User: How does a small binder grip a site made largely of loops, where aromatic rings lie among polar and charged groups? My target is a DUF5011 domain-containing protein from Pontibacter.

Target sequence: MNLKYKTLITALLSAAALVLFSCEKDDDTGSVSFVTAYPEFEMAGDRYVSVVQGETFTDPGVVAREGGEEIEVTVSGEVDTSTPGVYDITYSAVNSDNFSGSTTRTVAVLAAPEQAGVDISGAYVRSGVTANVTKLAPGFYLMSNVWGPNLIPGYLVTANGTDITIAEAALSGFGPVSGSGTLDDGTLVLLVTLSNYGIVDSRREWEAQ

Starting 79-residue minibinder: MKVKIEKVKYIEDGEEKEKYILIIEKEDGVVRIEFPGSFEDFEGEIDLDPDDEKYKKLKKNLEDDEDDAIVYAFSIIKK

Structure prediction before any mutation:
């Protein structure tokens, strides 16, 4: 993808012209009022899910509605359960007025099952910056900032709570983030790769609070 | 302080390659940091007043962590 100028070619907004005439002797032109029921999604199952490599993942799916009426859902994205990583499934729908909506399920494929009692969630500090690690599913976490001076979120995956994978994902305008790490006695050391910058295994040390 | 990001094309082993250069022009010299980014044709510059918090943060990053300086400079030039 090119970084010159972001040219967004967006789905157009359809407007219907409604001409209303008064019964009085005057010729009135009606105004167009455009009210639409955007697609709403009811997600079966959890938004964030983890499975172990080699297990079967069955997408629970979503139901999309326009004003209470079920409408067709287009599903994109695939989960490769043979390859550890983080995958998105996107559900999209277009209403009768050609307005679109979408929602996303995020699935982590773990290399190994989470061990009992493992939870690396909490606050971590590096050079006065606080990042939060939030558990999304077994073995699957969001870290609000893996970097430091710039806020760059990343996904952390761990089965044992000490060997950390930064699962490749692009959660910000900084592009793909990946890498590895260790958590030992409250010290989280991340080796962060920012591939758009050609930065590989840049060391980021964080202390649990 | 003037901070620039420039894209340079060059030939290595018969292949056309690209790299970025972060250039920091100070009163007492020029700092050049090359990085092999893959951003599409991004170039830009910004002048930083010594009283600007961006100046102070970039200066600290340059002293502490070259990778921090690259990422931070990019983010402030881009907006």

Model: It has to cover nonpolar surface while offering partners to the polar groups that lose their water. Here the target presents the rings of Trp147, Pro149, Phe174 and Tyr197 alongside Asn150, Asn196 and Arg204, and the binder meets them mainly with two helices and nearby loops. Nothing is measured in a lab: both structures and effects are computer predictions.

User: The starting binder is the first parent sequence. What do D41Y and D67A do to it?

Model: Binder Asp41 is a loop residue without a lasting target contact, while Asp67 in helix 2 lies against target Trp147 and Ile199 and hydrogen-bonds to Ser202. Predicted affinity falls sharply, and no reliable binding pose emerges. Alanine cannot make that side-chain hydrogen bond, a plausible cause, though D41Y may contribute.

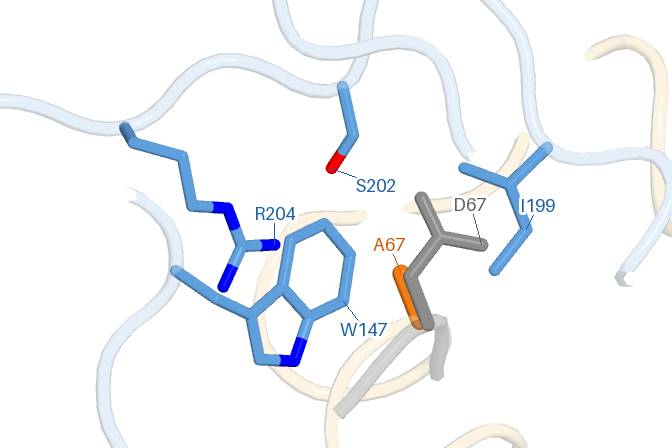
D67A near target Trp147, Ile199, Ser202 and Arg204, with the old side chain gray, the new one orange and target residues blue. These views use one predicted model apiece and draw its polar contacts as dashes; the description keeps to bonds found in a majority of the models.

User: What about F42M, D65P and D68S?

Model: In the binder's loops, Phe42 has no consistent partner and Asp65 forms a salt bridge with target Arg204. Binder Asp68, in helix 2, pairs with the same arginine, hydrogen-bonds to target Trp147 and touches Pro149. This design is predicted to bind far worse, and its placement is uncertain. Removing both carboxylates from the arginine is a likely reason, but no substitution is isolated.

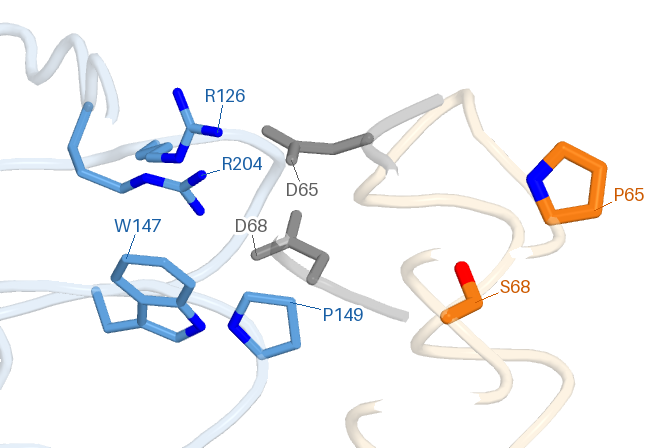
D68S and D65P laid onto the parent's pose, with target Arg126, Trp147, Pro149 and Arg204.

User: And G37D with D68W?

Model: Binder Gly37, in a loop, only grazes target Asn196, Tyr197 and Gly198, whereas Asp68 engages target Trp147, Pro149 and Arg204. The pair is predicted to be very harmful, leaving no trustworthy pose. Tryptophan adds bulk and cannot form a salt bridge, and replacing glycine may also strain the loop.

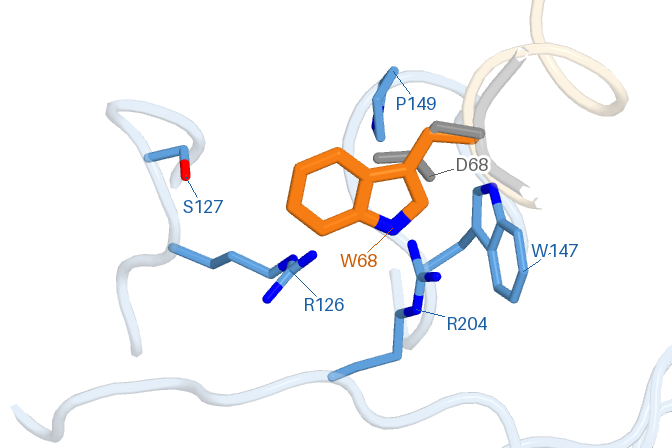
D68W overlaid on the parent's pose, with target Arg126, Ser127, Trp147, Pro149 and Arg204.

User: How do F39M, E40T and V71W fare?

Model: In the binder's loop, Phe39 rests on target Asn196 and Tyr197, and Glu40 has no regular contact. Binder Val71, in helix 2, nestles among target Trp147, Asn150, Phe174 and Tyr197. Predicted affinity falls steeply, with no dependable pose to inspect. Tryptophan probably overfills the space that valine occupies, although the loop substitutions could matter too.

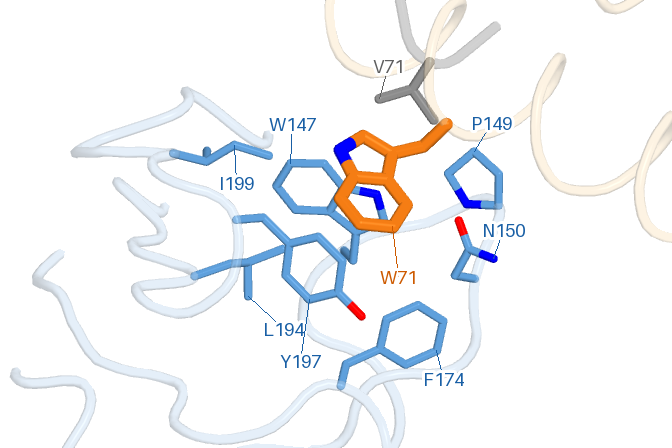
V71W among target Trp147, Pro149, Asn150, Phe174, Leu194, Tyr197 and Ile199.

User: What happens with P36D, F39L and D68P?

Model: The binder's loop residue Pro36 sits against target Gly198, Phe39 against target Asn196 and Tyr197, and Asp68 against target Trp147, Pro149 and Arg204. The design is predicted to bind much worse and cannot be placed with confidence. Proline at 68 removes the charge and may distort helix 2, but its share of the loss is unknown.

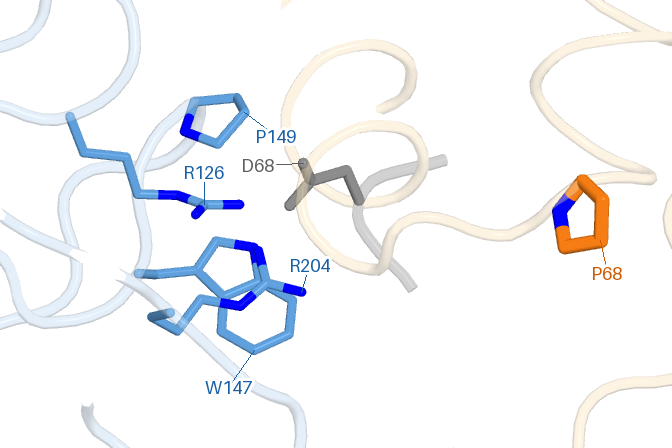
D68P laid onto the parent's pose, with target Arg126, Trp147, Pro149 and Arg204.

User: What does E40V do alone?

Model: Binder Glu40 makes no persistent contact from its loop. Predicted affinity is about unchanged, so the starting binder remains the parent sequence. Valine just brushes target Asn196, which suggests that this side chain contributes little.

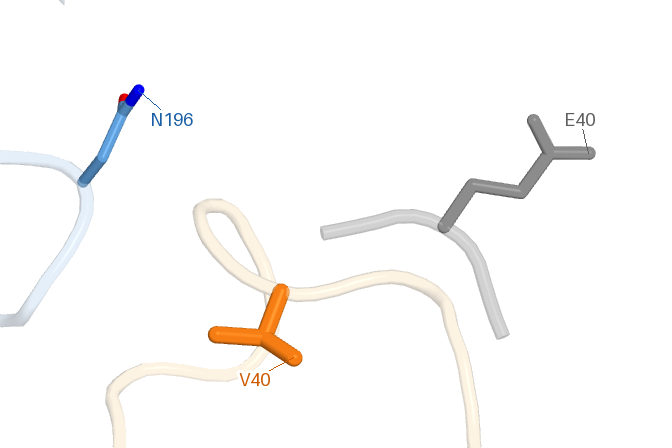
E40V near target Asn196, with the old binder laid onto the new pose.

User: And N61F?

Model: Binder Asn61, in helix 1, leans on target Pro149. Predicted affinity rises, and this design becomes the parent sequence. Phe61 meets the same proline, and binder Ile70 gains a contact with target Tyr197. Aromatic faces often stack well on proline rings, which may explain the gain.

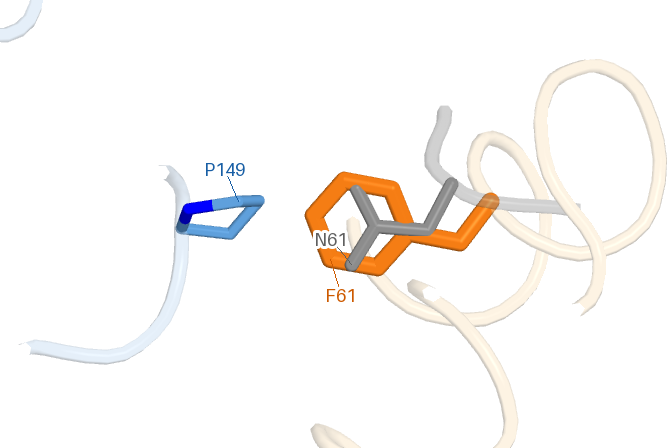
N61F beside target Pro149.

User: What about F35G, F61I and V71S?

Model: Binder Phe35, in strand 3, touches target Tyr197, Phe61 covers target Pro149, and Val71 fits among target Trp147, Asn150, Phe174 and Tyr197. Together the substitutions are predicted to be severely harmful, and no clear pose results. Each reduces nonpolar surface, and glycine may also weaken the strand, so the cause could be shared.

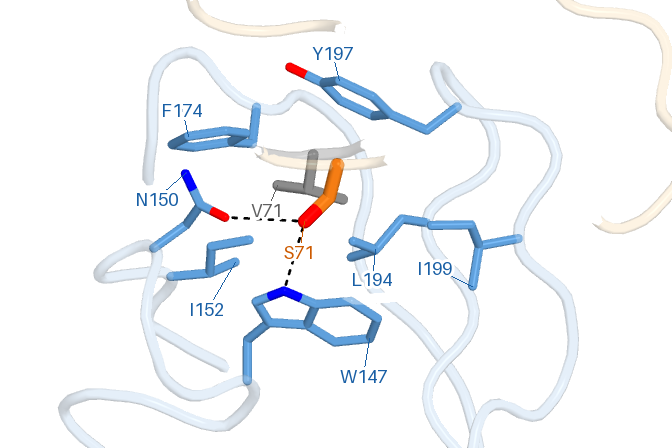
V71S among target Trp147, Asn150, Ile152, Phe174, Leu194, Tyr197 and Ile199.

User: How about P36N with L62V?

Model: Binder Pro36 lies against target Gly198, while Leu62 in helix 1 has no stable target contact. This design is predicted to bind better, and both substitutions enter the parent sequence. Asn36 forms a backbone-to-backbone hydrogen bond with target Gly198, while binder Ile70 loses its contact with target Tyr197. Replacing proline supplies a backbone NH and frees the loop, which may permit the new bond, although L62V could share the credit.

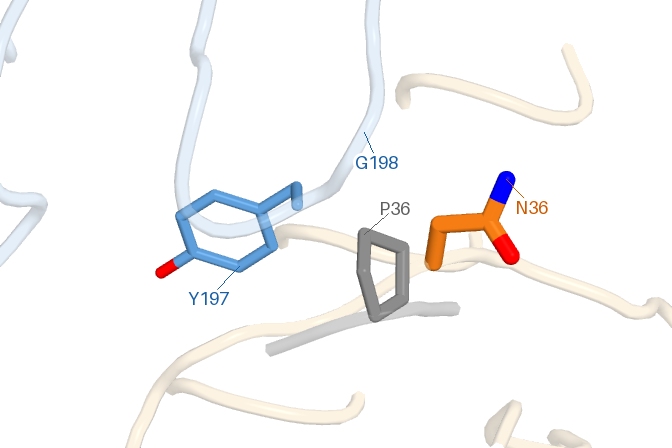
P36N beside target Tyr197 and Gly198.

User: What follows from N36K and Y72R?

Model: Binder Asn36 holds that backbone bond to target Gly198, and Tyr72 in helix 2 skims target Asn150. Predicted affinity falls a long way. Lys36 keeps the bond and Arg72 the faint contact. Binder Ile70 regains target Tyr197, but binder Ser75 no longer rests on target Phe174. Added positive charge may suit an arginine-bearing site poorly, though the contacts do not establish this.

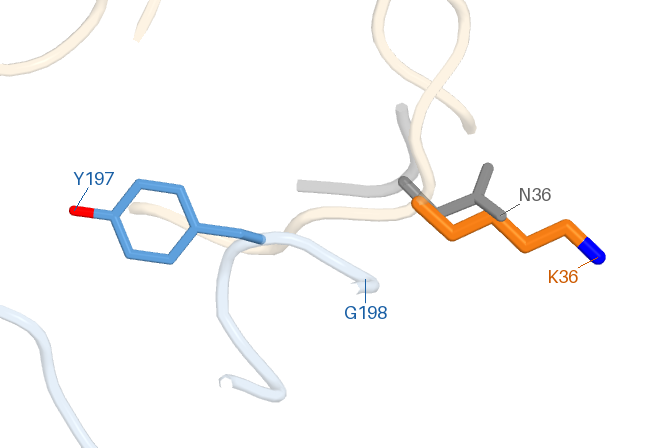
N36K beside target Tyr197 and Gly198.

User: And D65S with Y72M?

Model: Binder Asp65 pairs with target Arg204, while Tyr72 hardly reaches target Asn150. The design is predicted to bind far worse, with no credible pose. Losing the salt bridge is the more obvious explanation, but Y72M cannot be excluded.

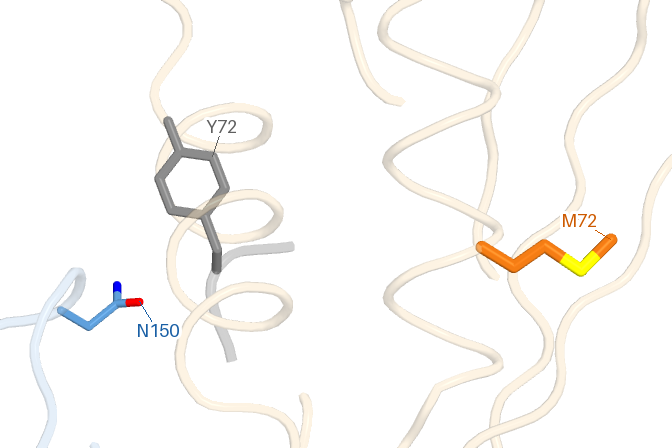
Y72M overlaid on the parent's pose, near target Asn150.

User: What does F61Y do?

Model: Binder Phe61 covers target Pro149. The substitution is predicted to be harmless but brings no clear gain, so the parent sequence keeps phenylalanine. Tyrosine covers the proline too, suggesting that the ring matters and the hydroxyl adds little.

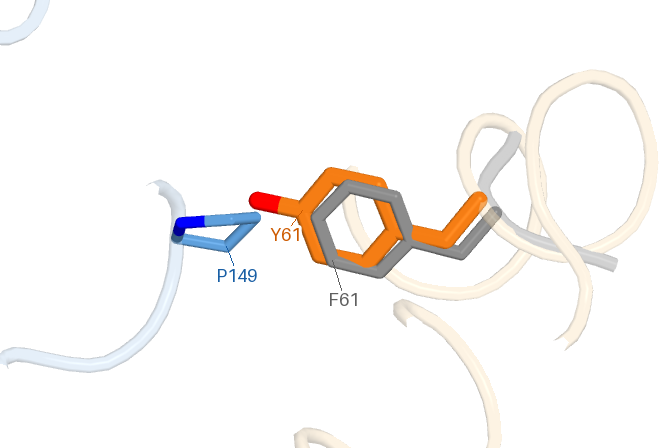
F61Y beside target Pro149.

User: What about I11E, I21V and I24V?

Model: Binder Ile11 is in strand 1, and Ile21 and Ile24 are in strand 2, all without sustained target contact. The combination is predicted to be helpful, and all three join the parent sequence. The new residues make no sustained contact either, so the contacts do not explain the gain.

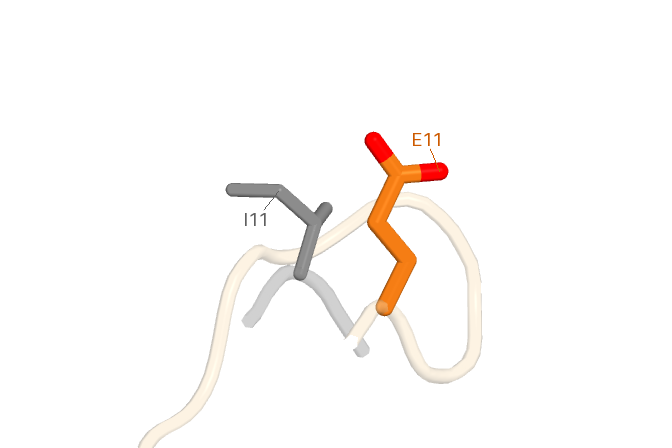
I11E, with no target residue close enough to be drawn.

User: How does F74M fare?

Model: Binder Phe74, in helix 2, sits against target Tyr197. Predicted affinity holds about level, and the parent sequence stays. Methionine keeps that contact, but the pose shifts, parting binder Phe39 from target Phe174 and binder Phe42 from target Tyr197. A flexible nonpolar side chain apparently can stand in for the ring.

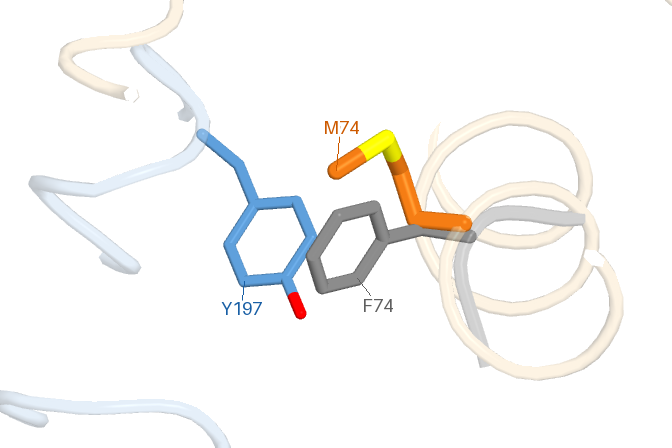
F74M beside target Tyr197.

User: And Y72R by itself?

Model: Binder Tyr72 makes only glancing contact with target Asn150. This design is predicted to bind worse. Arg72 still grazes that residue, but binder Phe39 and Ser75 both lose contact with target Phe174, so arginine may disturb nearby packing. The larger drop alongside N36K hints that lysine carries its own cost, though the parent sequences differ.

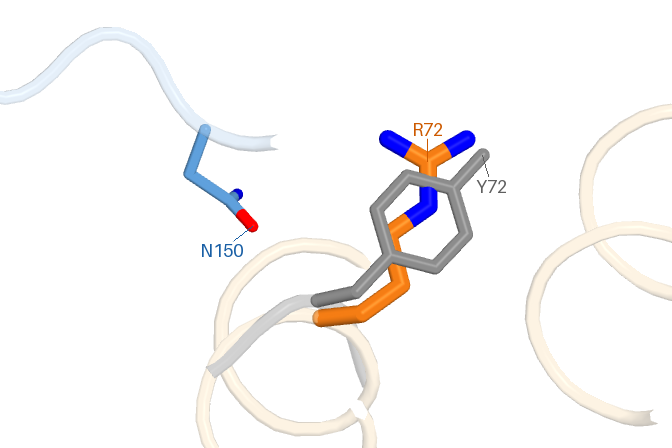
Y72R near target Asn150.

User: What do D64E and F74M do together?

Model: Binder Asp64, in helix 1, has no regular target partner, and Phe74 meets target Tyr197. There is little change in predicted affinity, and neither substitution is kept. Glu64 also lacks a partner, and Met74 retains the tyrosine contact. Binder Phe39 again loses target Phe174, and binder Phe42 loses target Tyr197, suggesting that those contacts are dispensable in this setting.

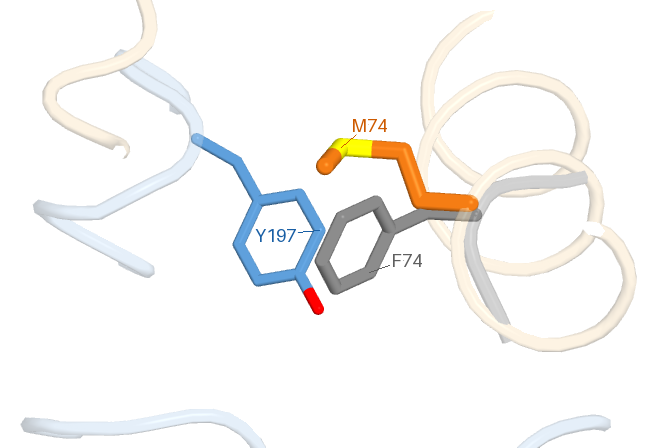
F74M beside target Tyr197.

User: Which design is best overall?

Model: It carries I11E, I21V, I24V, P36N, N61F and L62V. It is predicted to bind far better than the start, with a confidently modelled interface.

Final sequence: MKVKIEKVKYEEDGEEKEKYVLIVEKEDGVVRIEFNGSFEDFEGEIDLDPDDEKYKKLKKFVEDDEDDAIVYAFSIIKK

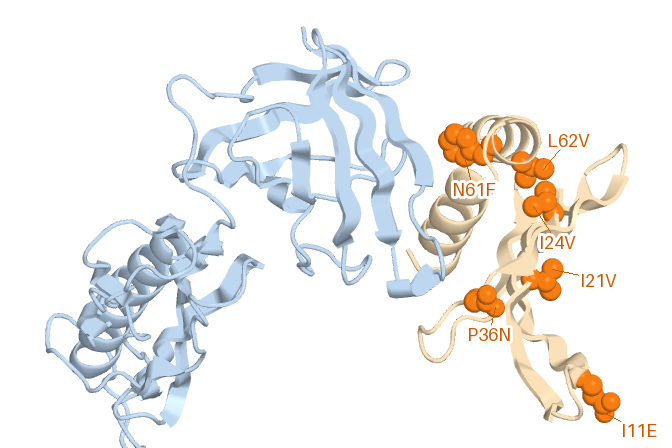
The whole final complex, with the target pale blue, the binder pale orange and side chains that differ from the start as orange spheres.

User: So what does this target want from a binder?

Model: The predictions favor an acidic cluster beside closely fitted nonpolar side chains. In the final model, binder Asp65 pairs with target Arg126 and Arg204, Asp68 with target Arg204 and Trp147, and Asp67 hydrogen-bonds to target Ser202. The binder's compact Val71 fits among target Trp147, Phe174 and Tyr197, and its small, polar Ser75 bonds to target Asn150. Binder Phe39, Phe42 and Phe74 gather around target Tyr197, with methionine tolerated at 74.

They also favor phenylalanine or tyrosine at binder position 61, over target Pro149, and a loop in which binder Asn36 and Ser38 make backbone hydrogen bonds to target Gly198 and Asn196, respectively.

They disfavor arginine at binder position 72. Designs that remove an aspartate at 65, 67 or 68, or make position 71 bulky or polar, are all predicted to bind far worse. Those substitutions always come with others, so avoiding each one is a reasonable inference rather than an isolated result.